The binder covers a patch of strands, helices and loops on an SMI1/KNR4 family protein from Streptosporangiaceae, where exposed aliphatic and aromatic side chains lie among charged ones. It is a 65-residue minibinder with three helices. Nothing here is measured experimentally: all structures and binding effects are computational predictions.

Target sequence: MTMQPPDITWLCGEYAEELYSFIYVRATPEQVIARLGGRWEDFTPGPFPDDPDYYSHAGPLGVASIGDWTFVFDPDWLGTREDVITRLSEGTRLVSQAALAIKCLDYFYWCEDGEIRCAWGGDEGYLTEIPAELVDTMAEIDRLYPSGPRLYKGPAFLLVEHLTGIRVTEQLLKSSTFMWGVVPEPATS

Starting binder: KKFDRLKELLESFLSLGEDFEKFAKEIEKLIKKLEGKSKKGNKKLKEIAKDIKEELEEAKEEANQ

Here is the predicted structure of the unmutated complex.
Amino acid sequence: MTMQPPDITWLCGEYAEELYSFIYVRATPEQVIARLGGRWEDFTPGPFPDDPDYYSHAGPLGVASIGDWTFVFDPDWLGTREDVITRLSEGTRLVSQAALAIKCLDYFYWCEDGEIRCAWGGDEGYLTEIPAELVDTMAEIDRLYPSGPRLYKGPAFLLVEHLTGIRVTEQLLKSSTFMWGVVPEPATS
Amino acid sequence: KKFDRLKELLESFLSLGEDFEKFAKEIEKLIKKLEGKSKKGNKKLKEIAKDIKEELEEAKEEANQ
């Protein structure tokens, strides 16, 4: 394996207050928005934001195609809700990651066809057993990050790349065509 | 292995006075963001917001002593 640590400095805040959530669904943006209970006609084009504070503010949600995947800029942390991610993953693959750096908390999910295959929940560590197909990948990530919490920032982006083929960079997001809008609250829909 | 960088930062900024007030204001903004997100039914963020709020209130009480 030839994993290289990603540059994630573009996510860093002045007071370690980074607060972000990203979802990756192997589906079209229209399919993703429909599964979230939204209406595609309510979404309008706009750039990926330059301001780190925007990463942490509540709505609107952003979606962009990257290859066969939809990248979701998820300010409301829908990607940490198991009822949401299992529904989004029906018939396909979903990966989600979220972090609150000032509390050293991160969350990671891998879902296939409505089933959670791997989950990491903040300072609790794994909420599931490590799937056999990830053992070698996790061993390499642990070698690259021997002293940190497992999936915190860099490790999470490496696992995203392994599961989706997407190496996320600021340039990739800034060069992507985003559509922005709101979706209904999952508990009321 | 648990890390609580917020508690460490609050203690550091307490000793500096005016930096504490600026930092506390930013943490209040973070709490509001988390409470807004938690209204969408996210239990994890609700608990995190509560913990941060309690830590900030404890630090504010110490600042007033």

Each variant is built from and compared with the template, meaning the best design so far.

## Asn42Ile

Binder Asn42, in the loop between helices 2 and 3, hydrogen-bonds to target Thr80 and the backbone of Trp77. From what the model says, Asn42Ile likely diminishes binding greatly. The variant cannot be placed reliably on the target, so its contacts are unknown. Isoleucine's side chain cannot form hydrogen bonds, which may cost the loop its anchor.

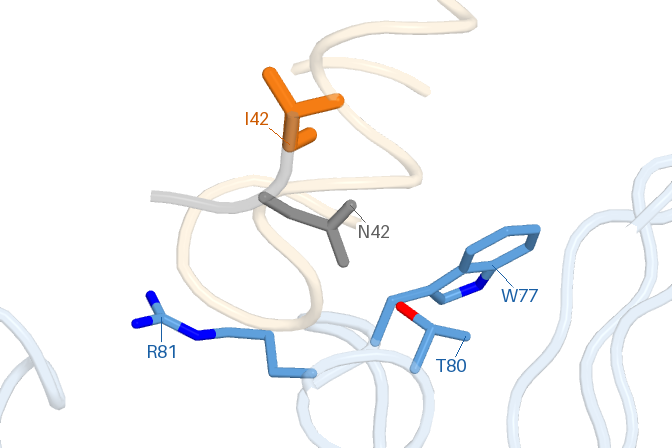
Asn42Ile laid onto the template's pose near target Trp77, Thr80 and Arg81, with the old side chain gray, the new one orange and target residues blue. These views use one predicted model apiece and draw its polar contacts as dashes; a bond that most other predictions lack is treated as absent in the text.

## Lys37Arg

Lys37, in binder helix 2, lies against target Leu19 and Ser56 and hydrogen-bonds to the backbones of Ser56 and Pro75. Carrying Lys37Arg, the binder forms a predicted interaction that roughly matches the template's, so the template stays. Arginine keeps the Leu19 contact and the Pro75 bond while trading Ser56 for Asp76. Another long, flexible cation can apparently do the same job.

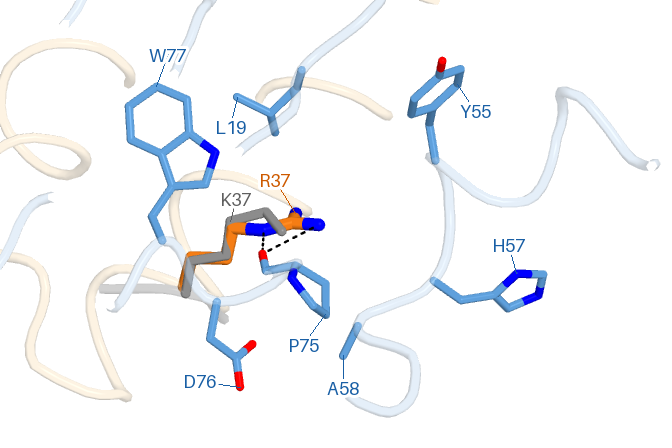
Lys37Arg beside target Leu19, Pro75 and Asp76.

## Lys40Tyr

Binder Lys40 ends helix 2 with a salt bridge to target Asp76, and its backbone hydrogen-bonds to target Arg81. With Lys40Tyr in place, the binder is predicted to do about as well as the template, which is retained. Tyrosine gives up these bonds but rests against target Asp76 and Glu185. Either the salt bridge contributes little or the ring's contacts compensate.

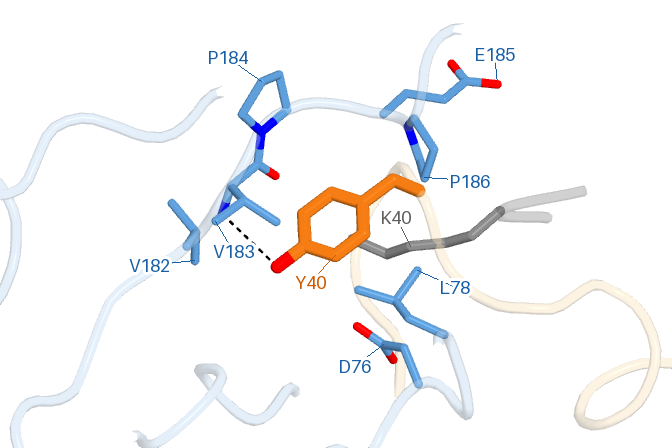
Lys40Tyr with target Asp76 and Glu185.

## Leu45Phe

Leu45, in binder helix 3, touches target Trp77. Put simply, Leu45Phe is predicted to make this binder stick much more tightly, and the variant becomes the template. Phenylalanine meets both Trp77 and Asp76 of the target. Further along the helix, binder Ile48 gains contact with Trp77 and binder Asp51 forms a salt bridge with target Lys103. The larger ring probably fills the space beside the tryptophan and seats the helix better.

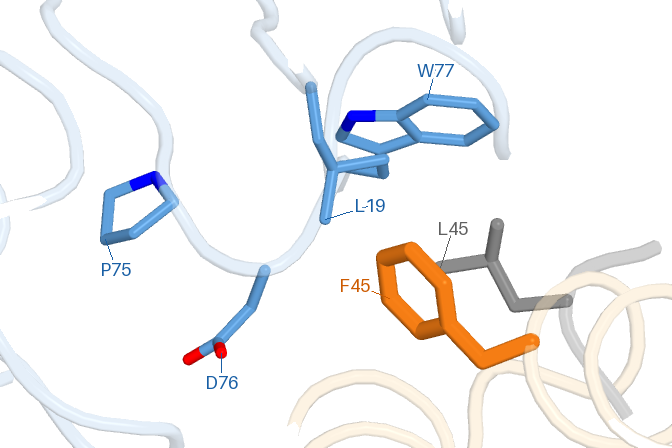
Leu45Phe next to target Asp76 and Trp77.

## Leu6Ile

Leu6, in binder helix 1, nestles against target Ile102 and Lys103 and shares a backbone-to-backbone hydrogen bond with Ile102. Due to Leu6Ile, the modelled interaction is undermined. Isoleucine still touches Ile102 but loses Lys103, and the backbone bonds from binder residues 5 and 6 to Ile102 disappear. Branching next to the main chain may prevent the close approach those bonds require.

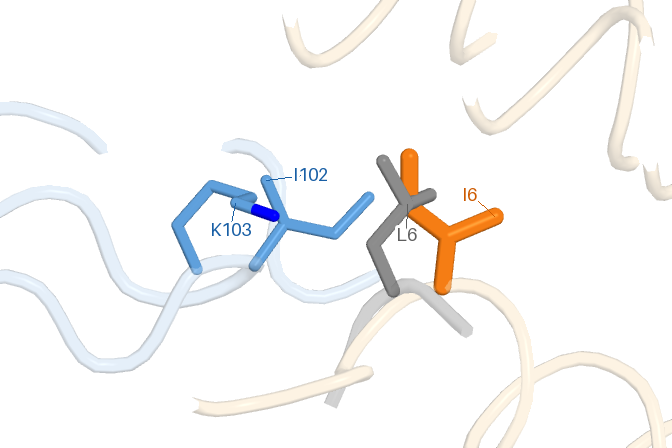
Leu6Ile against target Ile102 and Lys103.

## Asn42Phe

Binder Asn42 ties its loop to the target's Trp77 region through hydrogen bonds. From what the model says, Asn42Phe likely weakens binding severely. No dependable bound arrangement emerges. As with isoleucine, a hydrophobic side chain seems unable to replace the small polar amide.

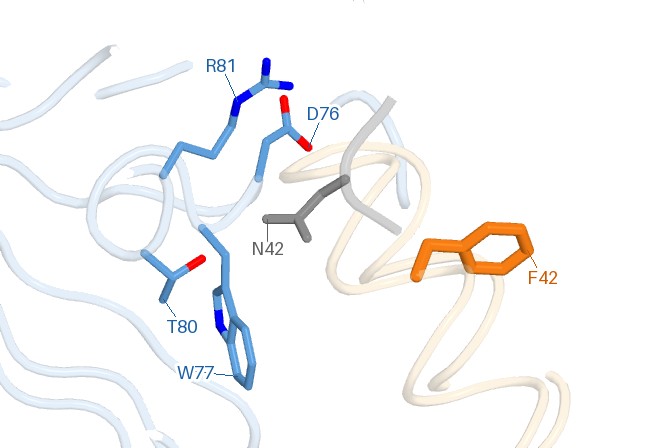
Asn42Phe laid onto the template's pose near target Asp76, Trp77, Thr80 and Arg81.

## Phe23Leu

Phe23, in binder helix 2, contacts target Tyr15 and Ile102. Carrying Phe23Leu, the binder forms a stronger predicted interaction than the template and replaces it, with Phe45 carried along. Leucine touches only Tyr15. Binder Leu9 moves from Ile102 to Tyr15, binder Lys22 forms a salt bridge with target Glu14, and binder Lys44 reaches target Trp77. The smaller side chain may let its neighbours settle more closely around the tyrosine.

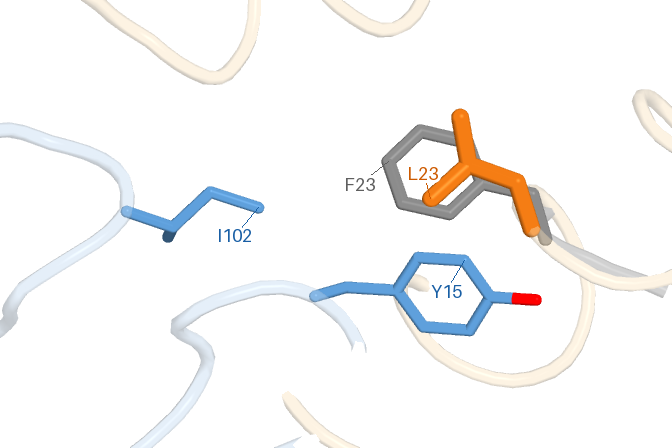
Phe23Leu with target Tyr15 and Ile102.

## Lys37Phe

In this template, binder Lys37 touches target Leu19 and hydrogen-bonds to the backbones of Tyr55 and Pro75. With Lys37Phe in place, the binder falls far short of the template in predicted binding. The ring lies against target Asp76 and Trp77 instead, and the salt bridges from binder Lys2 and Lys22 vanish. A rigid ring probably cannot reach where lysine does, and this one has no hydrogen-bond donor.

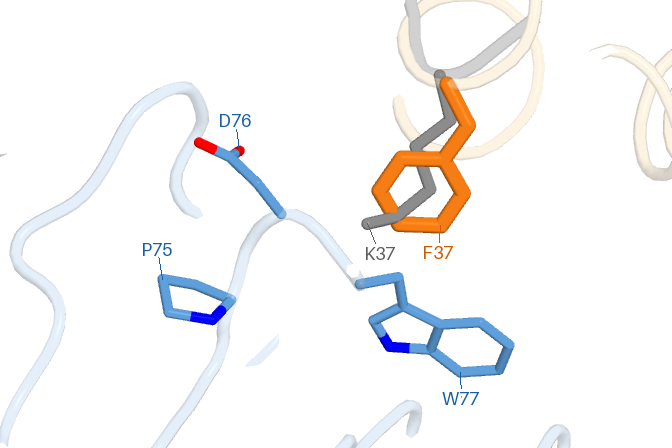
Lys37Phe near target Pro75, Asp76 and Trp77, with the old binder laid onto the new pose.

## Leu6Ser

Binder Leu6 supplies a backbone bond to target Ile102 and side-chain contact with Ile102 and Lys103. Put simply, Leu6Ser is expected to make this binder stick far less tightly. Serine makes no lasting contact, the binder shifts, and its Phe3 leaves target Cys104 and Gly148. Together with the isoleucine result, this suggests that both leucine's hydrophobic bulk and its shape matter.

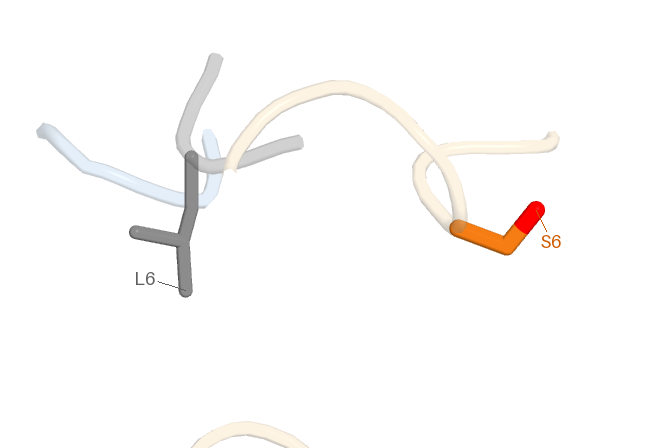
Leu6Ser with the old binder laid onto the new pose, where no target residue is close enough to be drawn.

## Asp4Thr

Asp4, in the binder's N-terminal loop, forms a salt bridge with target Lys103. Due to Asp4Thr, the predicted interaction is weakened. Threonine still touches the lysine but offers no charge, and binder Phe3 loses target Cys104, Gly148 and Pro149. The salt bridge probably helps hold this loop in position.

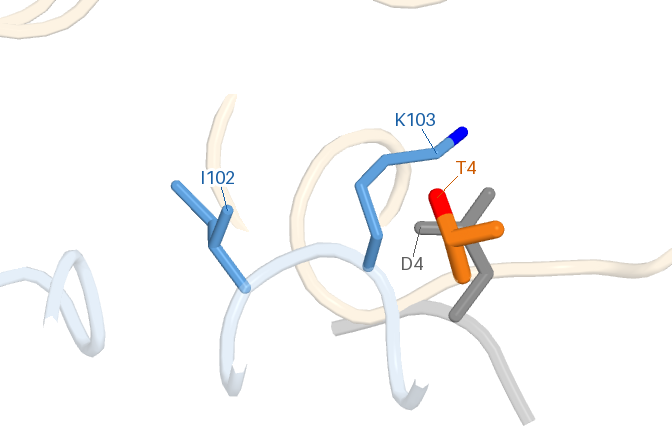
Asp4Thr beside target Ile102 and Lys103.

## Ile48Leu

Ile48, in binder helix 3, sits against target Trp77 and Leu105. From what the model says, Ile48Leu likely diminishes binding. Leucine keeps those partners and adds target Leu100, while the distant binder Phe3 slips off target Gly148. The contacts do not clearly explain the decline.

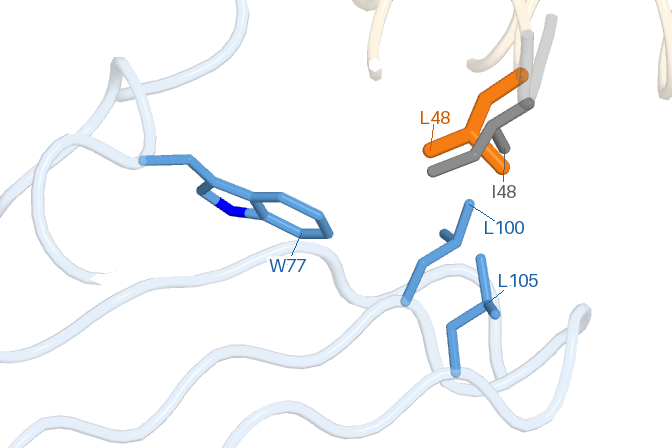
Ile48Leu among target Trp77, Leu100 and Leu105.

## Phe13Arg

Phe13, in binder helix 1, rests on target Tyr15. Carrying Phe13Arg, the binder forms a far weaker modelled interaction than the template. Arginine only grazes target Glu14 and Tyr15, and binder Phe3 loses its target contacts. Despite the nearby glutamate, a positive charge appears to be a poor exchange for a hydrophobic ring against the tyrosine.

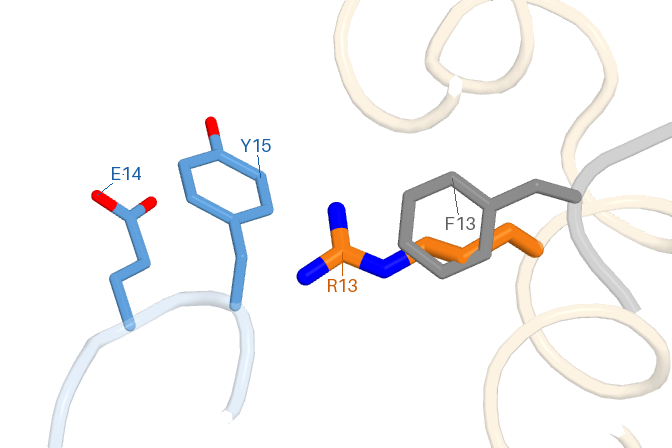
Phe13Arg near target Glu14 and Tyr15.

## Leu9Gln

Leu9, one turn earlier in binder helix 1, also leans on target Tyr15. With Leu9Gln in place, the binder is predicted to underperform the template. Glutamine hydrogen-bonds to the Tyr15 backbone in place of the nonpolar contact, and the salt bridge between binder Lys22 and target Glu14 is lost. The new bond probably does not repay the loss of hydrophobic cover.

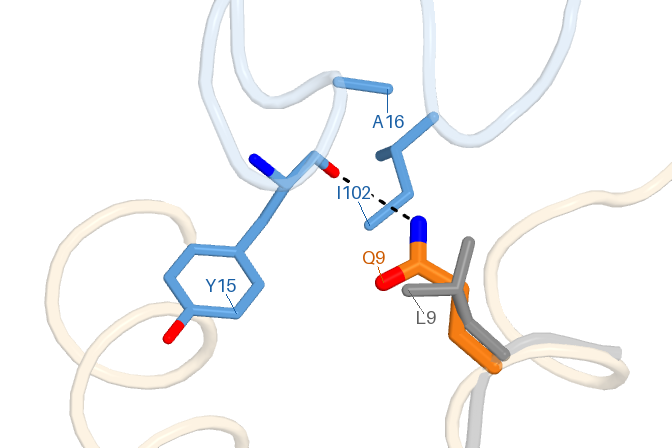
Leu9Gln with target Tyr15, Ala16 and Ile102.

## Lys37Tyr

Binder Lys37 reaches along target Leu19 to bond with the Tyr55 and Pro75 backbones. Put simply, Lys37Tyr makes this binder stick much less tightly in the prediction. Tyrosine preserves the Pro75 bond, but like phenylalanine it leaves Leu19 for target Asp76 and Trp77. Binder Asn42 also loses its bond to the Asp76 backbone. A donor alone is apparently insufficient, and the tolerance for arginine points to a need for flexibility and perhaps positive charge.

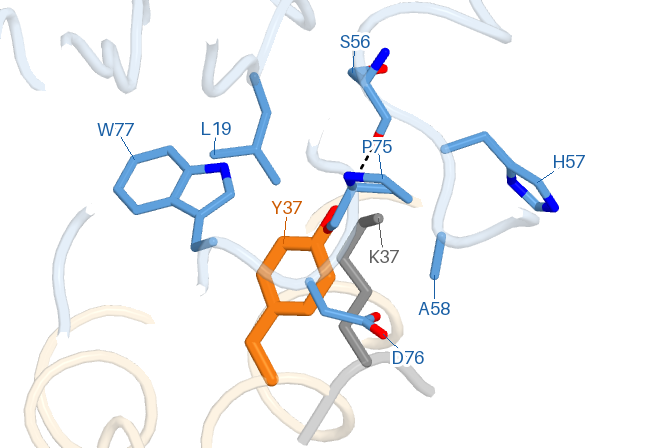
Lys37Tyr among target Leu19, Pro75, Asp76 and Trp77.

## Asp51Tyr

Asp51, in binder helix 3, pairs its charge with target Lys103. Due to Asp51Tyr, the computed interaction is heavily undermined. Tyrosine finds no stable partner, and binder Lys44 and Ile48 both lose target Trp77. Removing the salt bridge, adding bulk, or both may unseat the helix.

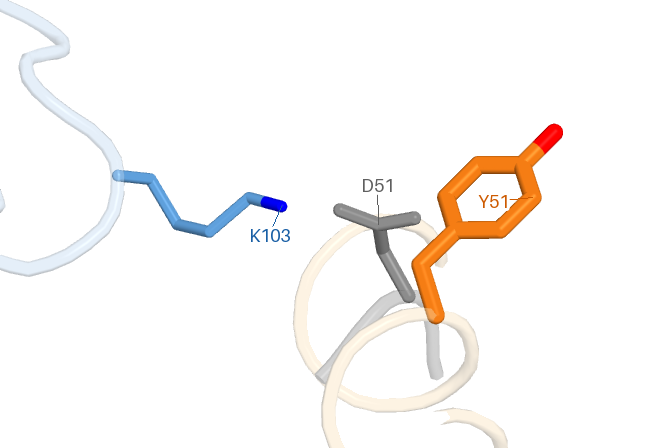
Asp51Tyr near target Lys103.

## Lys44Arg

Lys44, early in binder helix 3, touches target Trp77, Thr80 and Tyr107. From what the model says, Lys44Arg likely reduces binding. Arginine adds a hydrogen bond to Tyr107 but leaves Thr80, while binder Asn42 and Ile48 lose their links to Trp77. The broader tip may disturb the fit around the tryptophan even though the charge is unchanged.

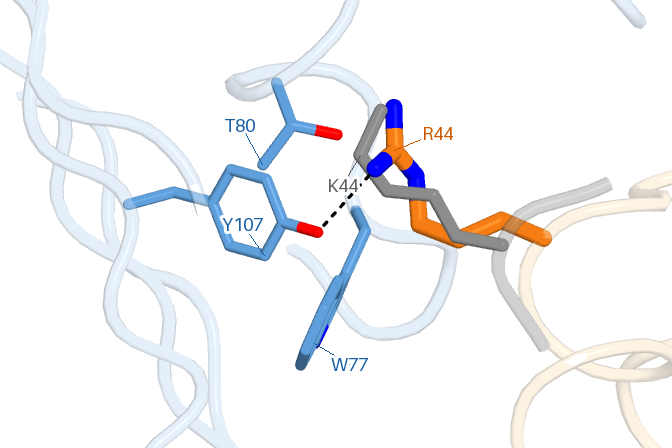
Lys44Arg with target Trp77, Thr80 and Tyr107.

## Phe3Glu

Phe3, in the binder's N-terminal loop, covers target Cys104, Gly148 and Pro149. Carrying Phe3Glu, the binder forms a weaker predicted interaction than the template. Glutamate touches only Cys104, and neighbouring binder Asp4 packs less closely with target Lys103. A carboxylate is probably a poor match for this largely nonpolar spot.

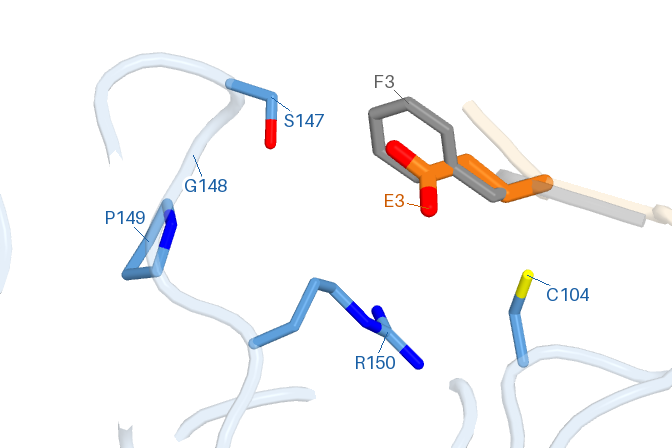
Phe3Glu beside target Cys104, Gly148 and Pro149.

## The final design

The best design is Phe23Leu+Leu45Phe. Its interface is modelled with confidence, and its predicted binding is far better than the starting binder's.

Final sequence: KKFDRLKELLESFLSLGEDFEKLAKEIEKLIKKLEGKSKKGNKKFKEIAKDIKEELEEAKEEANQ

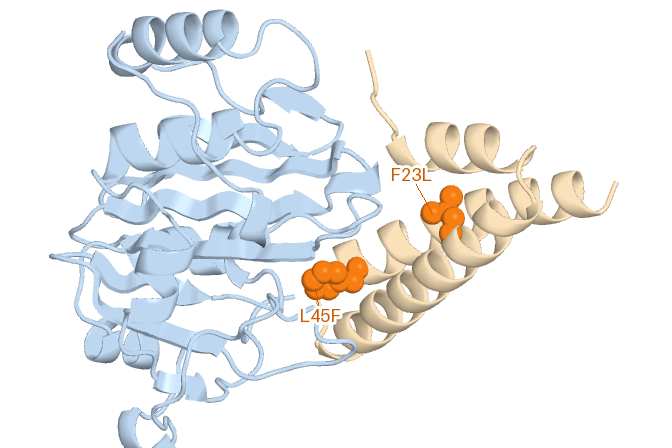
The whole final complex, with the target pale blue, the binder pale orange and the Phe23Leu+Leu45Phe side chains as orange spheres.

## What this target wants

The predictions favor hydrophobic cover for the target's exposed aromatics. Target Trp77 is best served by binder Phe45, supported by Ile48 and Lys44, and target Tyr15 by binder Leu9, Phe13 and Leu23. Size needs tuning at each site: position 45 prefers phenylalanine to leucine, and position 23 the reverse. At the binder's N-terminal end, Leu6 holds target Ile102, and Phe3 covers the target's Cys104 and Pro149.

The favored polar anchors are acidic binder residues at positions 4 and 51 facing target Lys103, Asn42 bonding to the backbone around target Trp77, and lysine or arginine at binder position 37 reaching the target's Pro75 backbone. Binder position 40 is more forgiving and accepts lysine or tyrosine.

In the binder, the predictions argue against rings at 37 or 51, large hydrophobic residues at 42, loss of the charge at 4, and polar replacements at 3, 6, 9 or 13. Even conservative substitutions need caution, since Leu6Ile, Ile48Leu and Lys44Arg each lower predicted binding.